A methionine lies on an exposed strand of the target, a PadR family transcriptional regulator from Coprococcus catus, with a threonine and a tyrosine nearby and a charged loop alongside. The binder facing this site is a nanobody, numbered sequentially along its chain rather than by an antibody convention. All structures and changes in binding here come from computation, not experiment.

Target sequence: MNKNEEAMITKLKRSTTEVLLLSLLSQKDMYGYQLTAEMKQQSNGLCNYNETTFYPILNRLLNQNMISMTRMITDQQRVRVYYHLEESGKEYYEDLKRACRLYMTTIDKILSSTEVNNNEPFN

Starting nanobody: QVQLQESGGGLVQAGGSLRLSCAASGNISDNSAFGWYRQAPGKEREFVAAIFRGGTTEYADSVKGRFTISRDNAKNTVYLQMNSLKPEDTAVYYCASLNDDYWGQGTQVTVSS

The nanobody's CDR2 loop lies across the target's Met72, Tyr82 and His84, while CDR3 meets the target's Thr70. This is the first working design, and each mutant is compared with the working design of the moment.

What does R53L+T56I do to CDR2? The binder's Arg53 hydrogen-bonds to the target's His84 and forms a salt bridge with Glu86, while binder Thr56 hydrogen-bonds to the target's Asp29 backbone.

Result: The mutant scores below the working design and cannot be placed reliably. Neither hydrocarbon side chain can make those polar bonds, which may explain the loss.

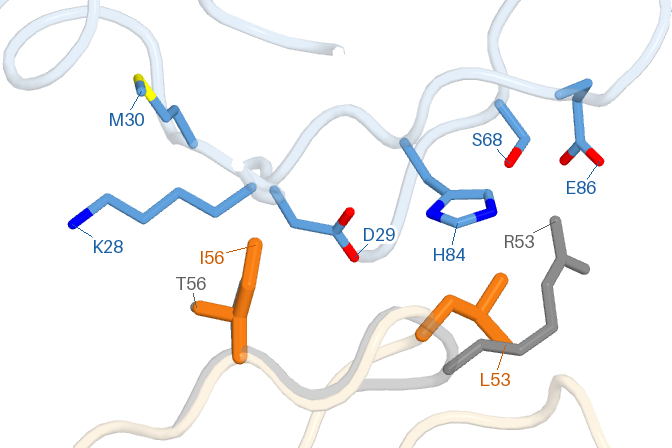
R53L+T56I overlaid on the earlier pose near target Asp29, His84 and Glu86, with old side chains gray, new ones orange and target residues blue. These views use one predicted model apiece and draw its polar contacts as dashes; the text follows the consensus of the predictions, so the two can differ.

How does F52I+L98Y fare? The binder's Phe52, in CDR2, rests against target Thr70, Met72 and Tyr82; its Leu98, in CDR3, also touches Thr70.

Result: Computed binding goes down, and the pose is uncertain. Either the branching of isoleucine or the bulk of tyrosine could spoil the fit.

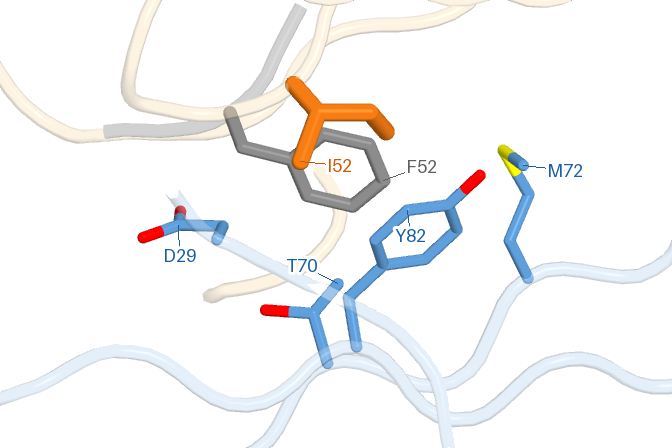
F52I beside target Thr70, Met72 and Tyr82.

What happens with T56G alone, which removes the binder side chain at the hydrogen bond to the target's Asp29 backbone?

Result: Computed binding is about level, though the model leaves the pose unsettled. Threonine's side chain seems to contribute little, and the working design stays.

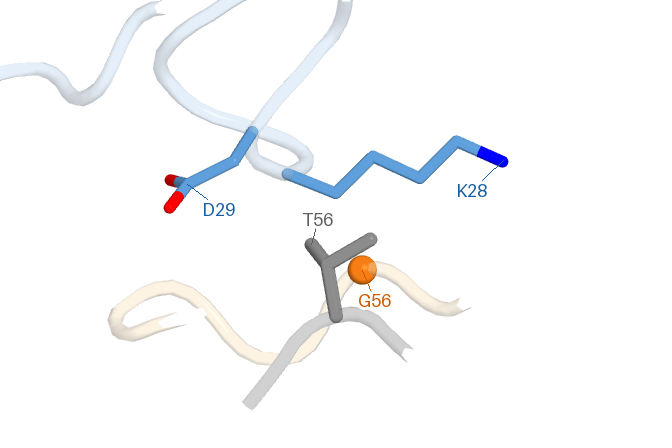
T56G beside target Lys28 and Asp29.

What about G54K+T56N? In CDR2, Gly54 only grazes the target's Asp29 and His84, and Thr56 has its bond to the Asp29 backbone.

Result: The pair is predicted to boost binding greatly and becomes the working design. Binder Lys54 lies along target Ser26, Lys28 and Asp29 and hydrogen-bonds to the Ser26 backbone, despite the like charge of target Lys90 nearby. Binder Asn56 keeps the Asp29 bond and adds contact with Lys28. The binder's Arg53 gains bonds to target Asp29 and Ser68, although its Glu58 loses a salt bridge to target Arg80 and some packing on the strand goes. A closer grip on the target's loop probably explains the gain, but the credit cannot be divided.

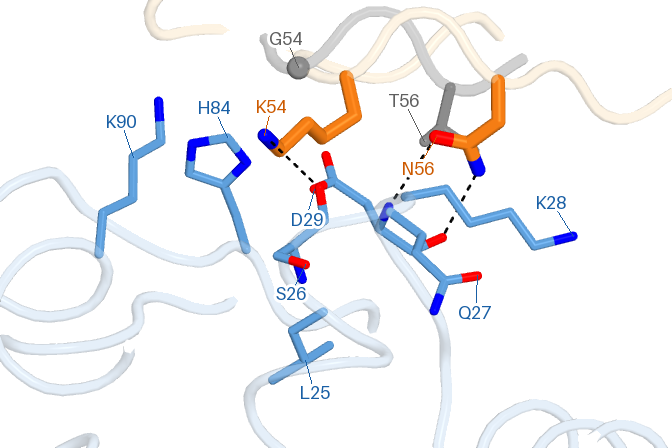
G54K+T56N against the target stretch from Leu25 to Asp29, with His84 and Lys90.

What follows from F52W+R53H? Binder Phe52 now touches target Asp29 and Tyr82, and binder Arg53 engages target Asp29, Ser68, His84 and Glu86.

Result: Computed binding falls steeply, with no dependable pose. Tryptophan may be too large, and histidine lacks arginine's reach and reliable charge.

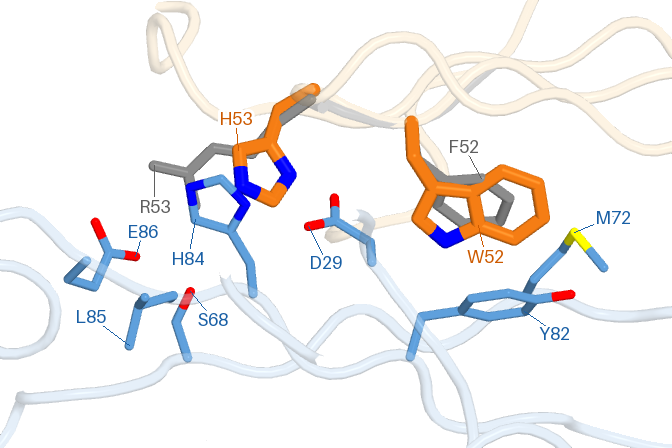
F52W+R53H overlaid on the earlier pose near target Asp29, Tyr82, His84 and Glu86.

Where does K54N+N99Q lead? Binder Lys54 runs along the target's loop, and Asn99 in CDR3 touches and hydrogen-bonds to target Thr70.

Result: This mutant scores far below the working design, and its placement is unclear. Glutamine's extra carbon might misalign the Thr70 bond, but the change at 54 could equally be responsible.

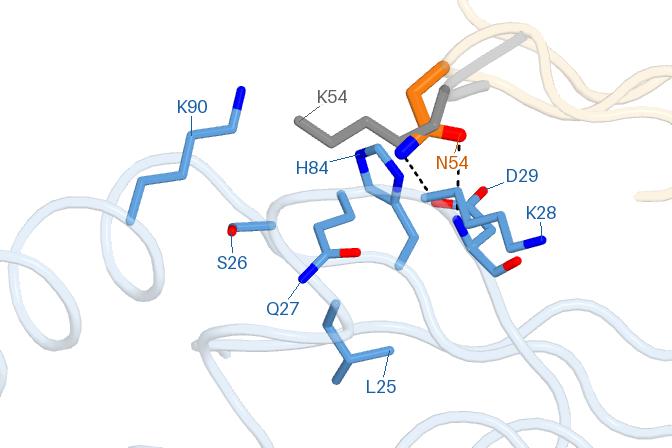
K54N beside target Ser26, Lys28 and Asp29.

How does the site take F52N+E58L? Both CDR2 residues lean on the target's Tyr82, and Glu58 also hydrogen-bonds to it and to target Gln34.

Result: The changes are predicted to diminish binding sharply, and no trustworthy pose emerges. A polar group replaces a packing ring while a hydrocarbon replaces a hydrogen-bond acceptor, so both may be mismatched.

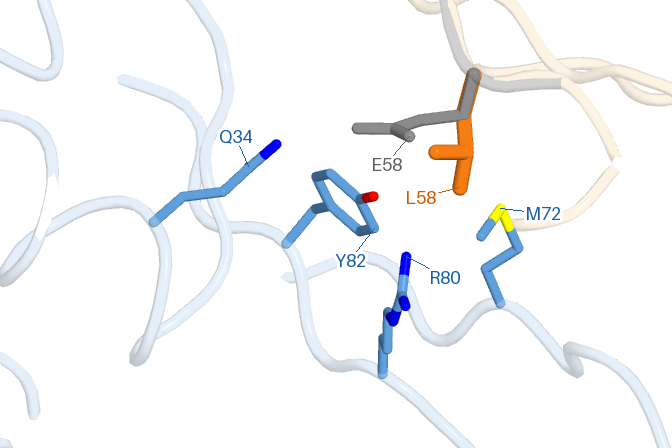
E58L overlaid on the earlier pose near target Gln34, Met72, Arg80 and Tyr82.

And F52T+N99H? Here the binder exchanges the ring touching target Asp29 and Tyr82, along with the amide bonded to target Thr70.

Result: Computed binding goes far down, and the arrangement is again in doubt. Threonine may be too short to cover the surface, or histidine too bulky beside Thr70.

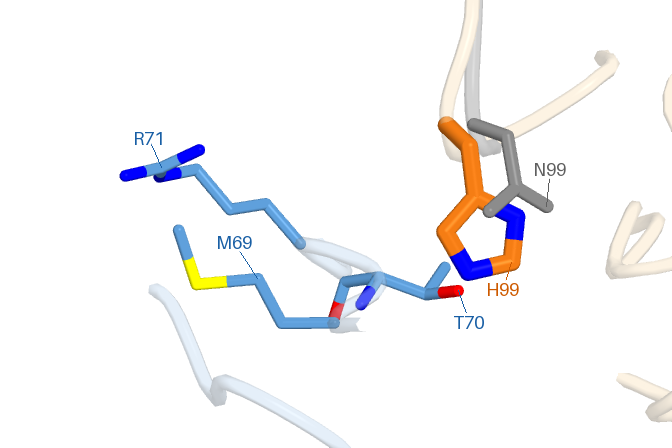
N99H overlaid on the earlier pose near target Met69, Thr70 and Arg71.

What comes of R53E+K54L? Binder Arg53 pairs with target Glu86, and binder Lys54 bonds to the target's Ser26 backbone.

Result: The mutant scores far below the working design, without a credible pose. Glutamate would bring negative charge near the target's Glu86 and Asp29, so repulsion is plausible, though leucine's part is unknown.

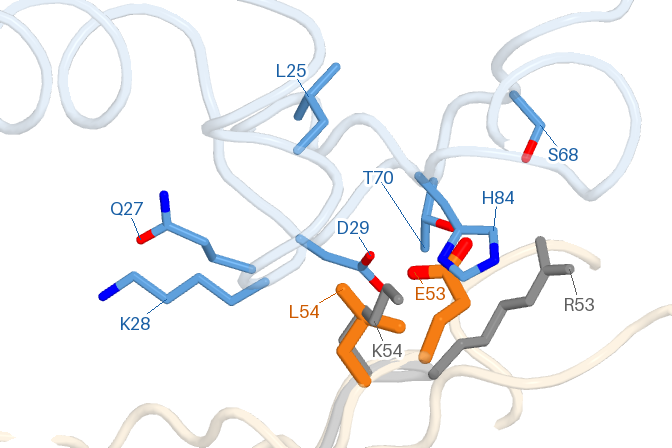
R53E+K54L overlaid on the earlier pose near target Lys28, Asp29, Ser68 and His84.

What is the effect of F52L+N99D? Binder Phe52 still contacts target Asp29 and Tyr82, and binder Asn99 still bonds to target Thr70.

Result: Computed binding goes up, and both changes enter the working design. Binder Leu52 keeps the old contacts and adds target Met72, while binder Asp99 retains the Thr70 hydrogen bond. The binder's Ala50 also regains Met72, and its framework residues Arg45 and Asp61 make backbone hydrogen bonds with target Gln77 and Asp75, respectively. Leucine may let the surfaces settle together, though this pair does not separate it from aspartate.

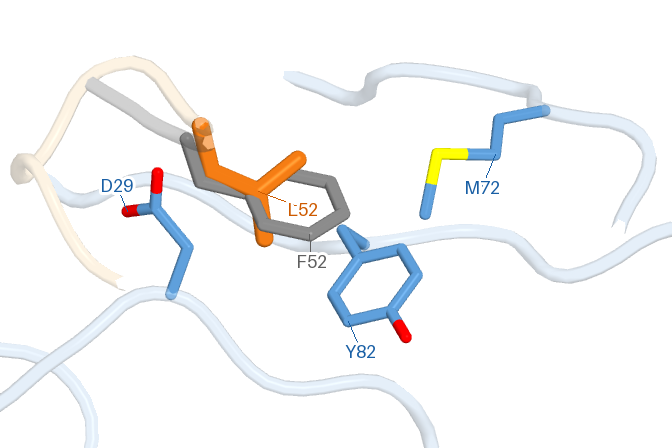
F52L among target Asp29, Met72 and Tyr82.

What does A33P do in CDR1, where the binder's alanine just brushes target Thr70?

Result: It scores about even with the working design and is not kept. Binder Pro33 and Leu98 both gain contact with Thr70, but binder Arg53 loses its links to target Ser68 and Glu86. The gains and losses may cancel.

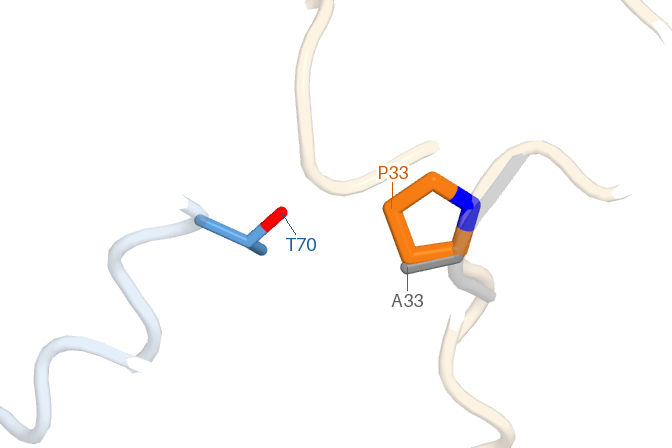
A33P beside target Thr70.

How about K54A? The binder's lysine lies along target Gln27, Lys28 and Asp29, bonding to the Ser26 backbone and, through its own backbone, to Asp29.

Result: Alanine is predicted to boost binding and joins the working design. It keeps contact with Lys28 and Asp29 and the backbone bond to Asp29. The Ser26 bond goes, as does the bond from binder Glu58 to target Gln34. A methyl group apparently suffices, and shedding a flexible, positive side chain beside target Lys28 may help.

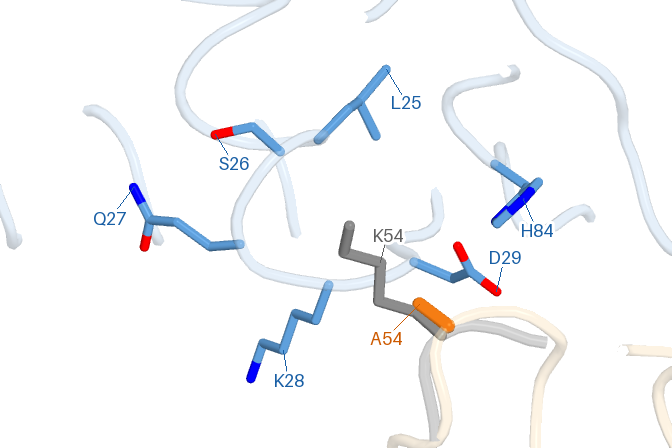
K54A against target Ser26, Gln27, Lys28 and Asp29.

What happens with N56F? The binder's asparagine touches target Lys28 and hydrogen-bonds to the Asp29 backbone.

Result: Computed binding drops a long way, and the pose cannot be trusted. Since glycine was tolerated in the starting design, the ring's bulk may matter as well as the lost hydrogen bond.

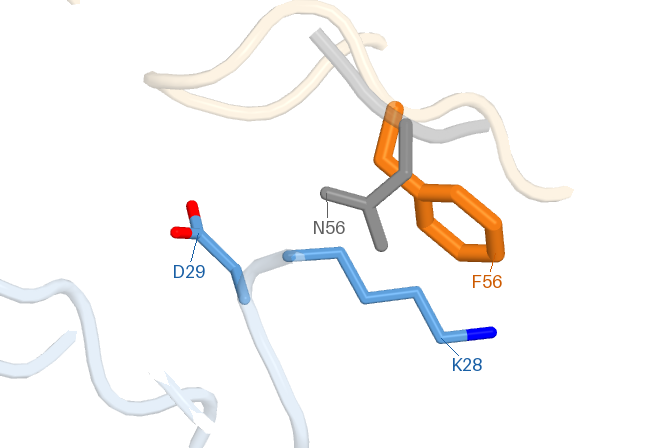
N56F beside target Lys28 and Asp29.

What does A33L make of the binder's faint CDR1 contact with target Thr70?

Result: The change is predicted to diminish binding greatly. Binder Leu33 does reach Thr70, and target Met72 gains binder Phe47 while losing binder Glu58. These contacts do not explain so large a drop; perhaps leucine crowds a space that accommodates alanine or compact proline.

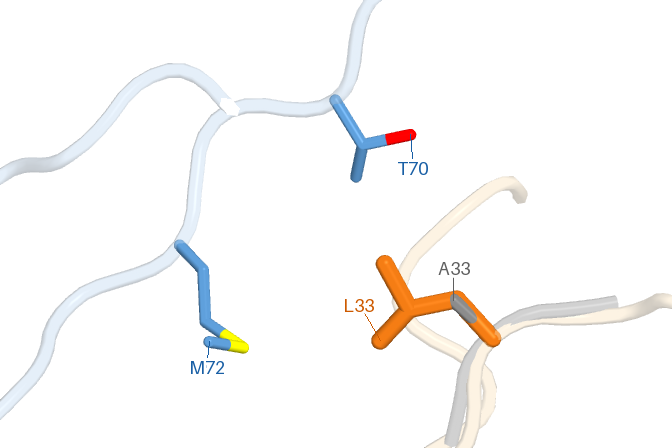
A33L near target Thr70 and Met72.

How does L52E+Y59F compare? In CDR2, Leu52 nestles among target Asp29, Met72 and Tyr82, while Tyr59 skims target Asp75.

Result: It scores far below the working design, with no clear placement. A carboxylate beside Asp29 and against Met72 is the likelier cause, although the loss of tyrosine's hydroxyl is not tested separately.

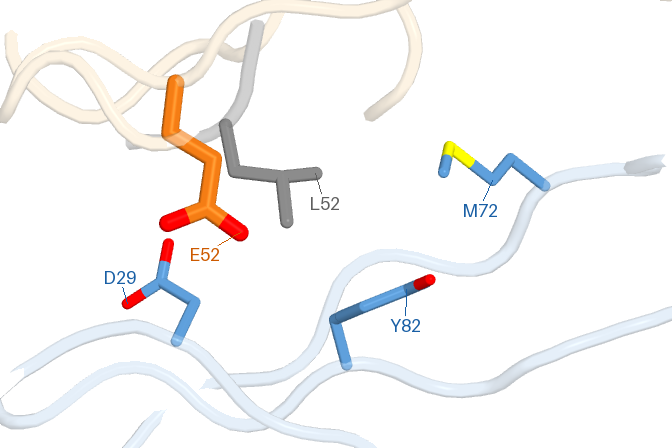
L52E overlaid on the earlier pose near target Asp29, Met72 and Tyr82.

What does L52F do alone, restoring the binder's original ring where leucine meets target Asp29, Met72 and Tyr82?

Result: Computed binding goes down. Phenylalanine touches the same residues, but binder Ala50 and Glu58 lose Met72 while binder Phe47 gains it. This change isolates leucine's advantage, which may lie in leaving its neighbours room to pack.

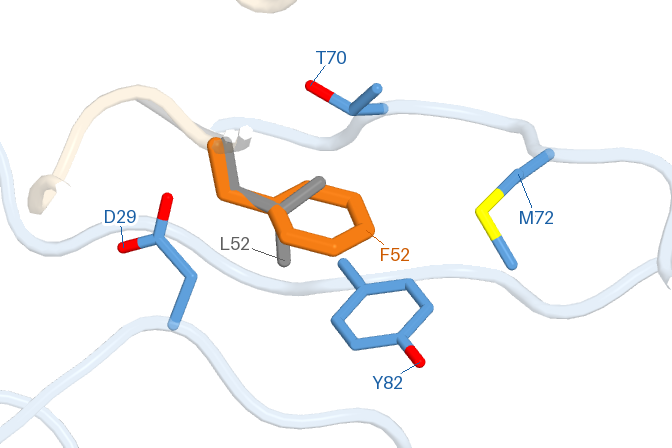
L52F among target Asp29, Thr70, Met72 and Tyr82.

The best design is therefore the one carrying F52L+G54A+T56N+N99D. It scores far above the starting nanobody, and its interface is modelled with confidence.

Final nanobody: QVQLQESGGGLVQAGGSLRLSCAASGNISDNSAFGWYRQAPGKEREFVAAILRAGNTEYADSVKGRFTISRDNAKNTVYLQMNSLKPEDTAVYYCASLDDDYWGQGTQVTVSS

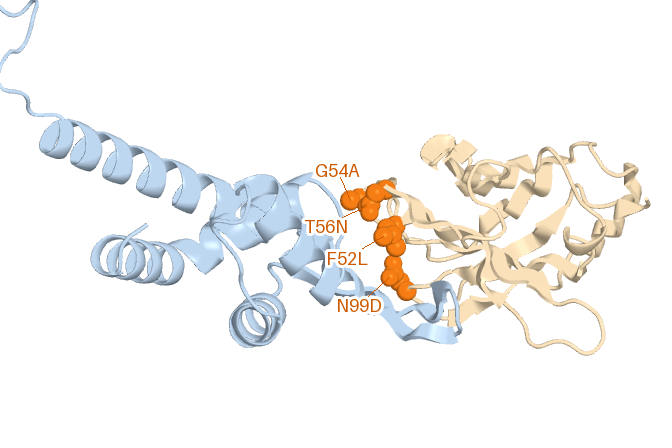
The final complex, with the target pale blue, the binder pale orange and side chains that differ from the start as orange spheres.

What does this target want from a binder? The predictions favor a medium-sized hydrophobic side chain, leucine, at binder position 52 over target Met72 and Tyr82, with binder Ala50, Glu58 and Leu98 also gathered around Met72. Against the target's Lys28 and Asp29, they favor a small alanine at 54 and a hydrogen-bonding asparagine at 56.

The best design also keeps binder Arg53 reaching target Ser68, His84 and Glu86, binder Glu58 bonded to target Tyr82, and binder Asp99 bonded to target Thr70, though none of these positions was changed alone. The binder's framework, through Tyr37, Arg45, Phe47 and Asp61, holds the target from Ile73 to Gln77.

The predictions argue against bulky side chains at binder positions 33 and 56 and an aromatic ring at 52. Less certainly, because the evidence comes from paired changes, they disfavor polar or charged residues at 52 and giving up the arginine at 53.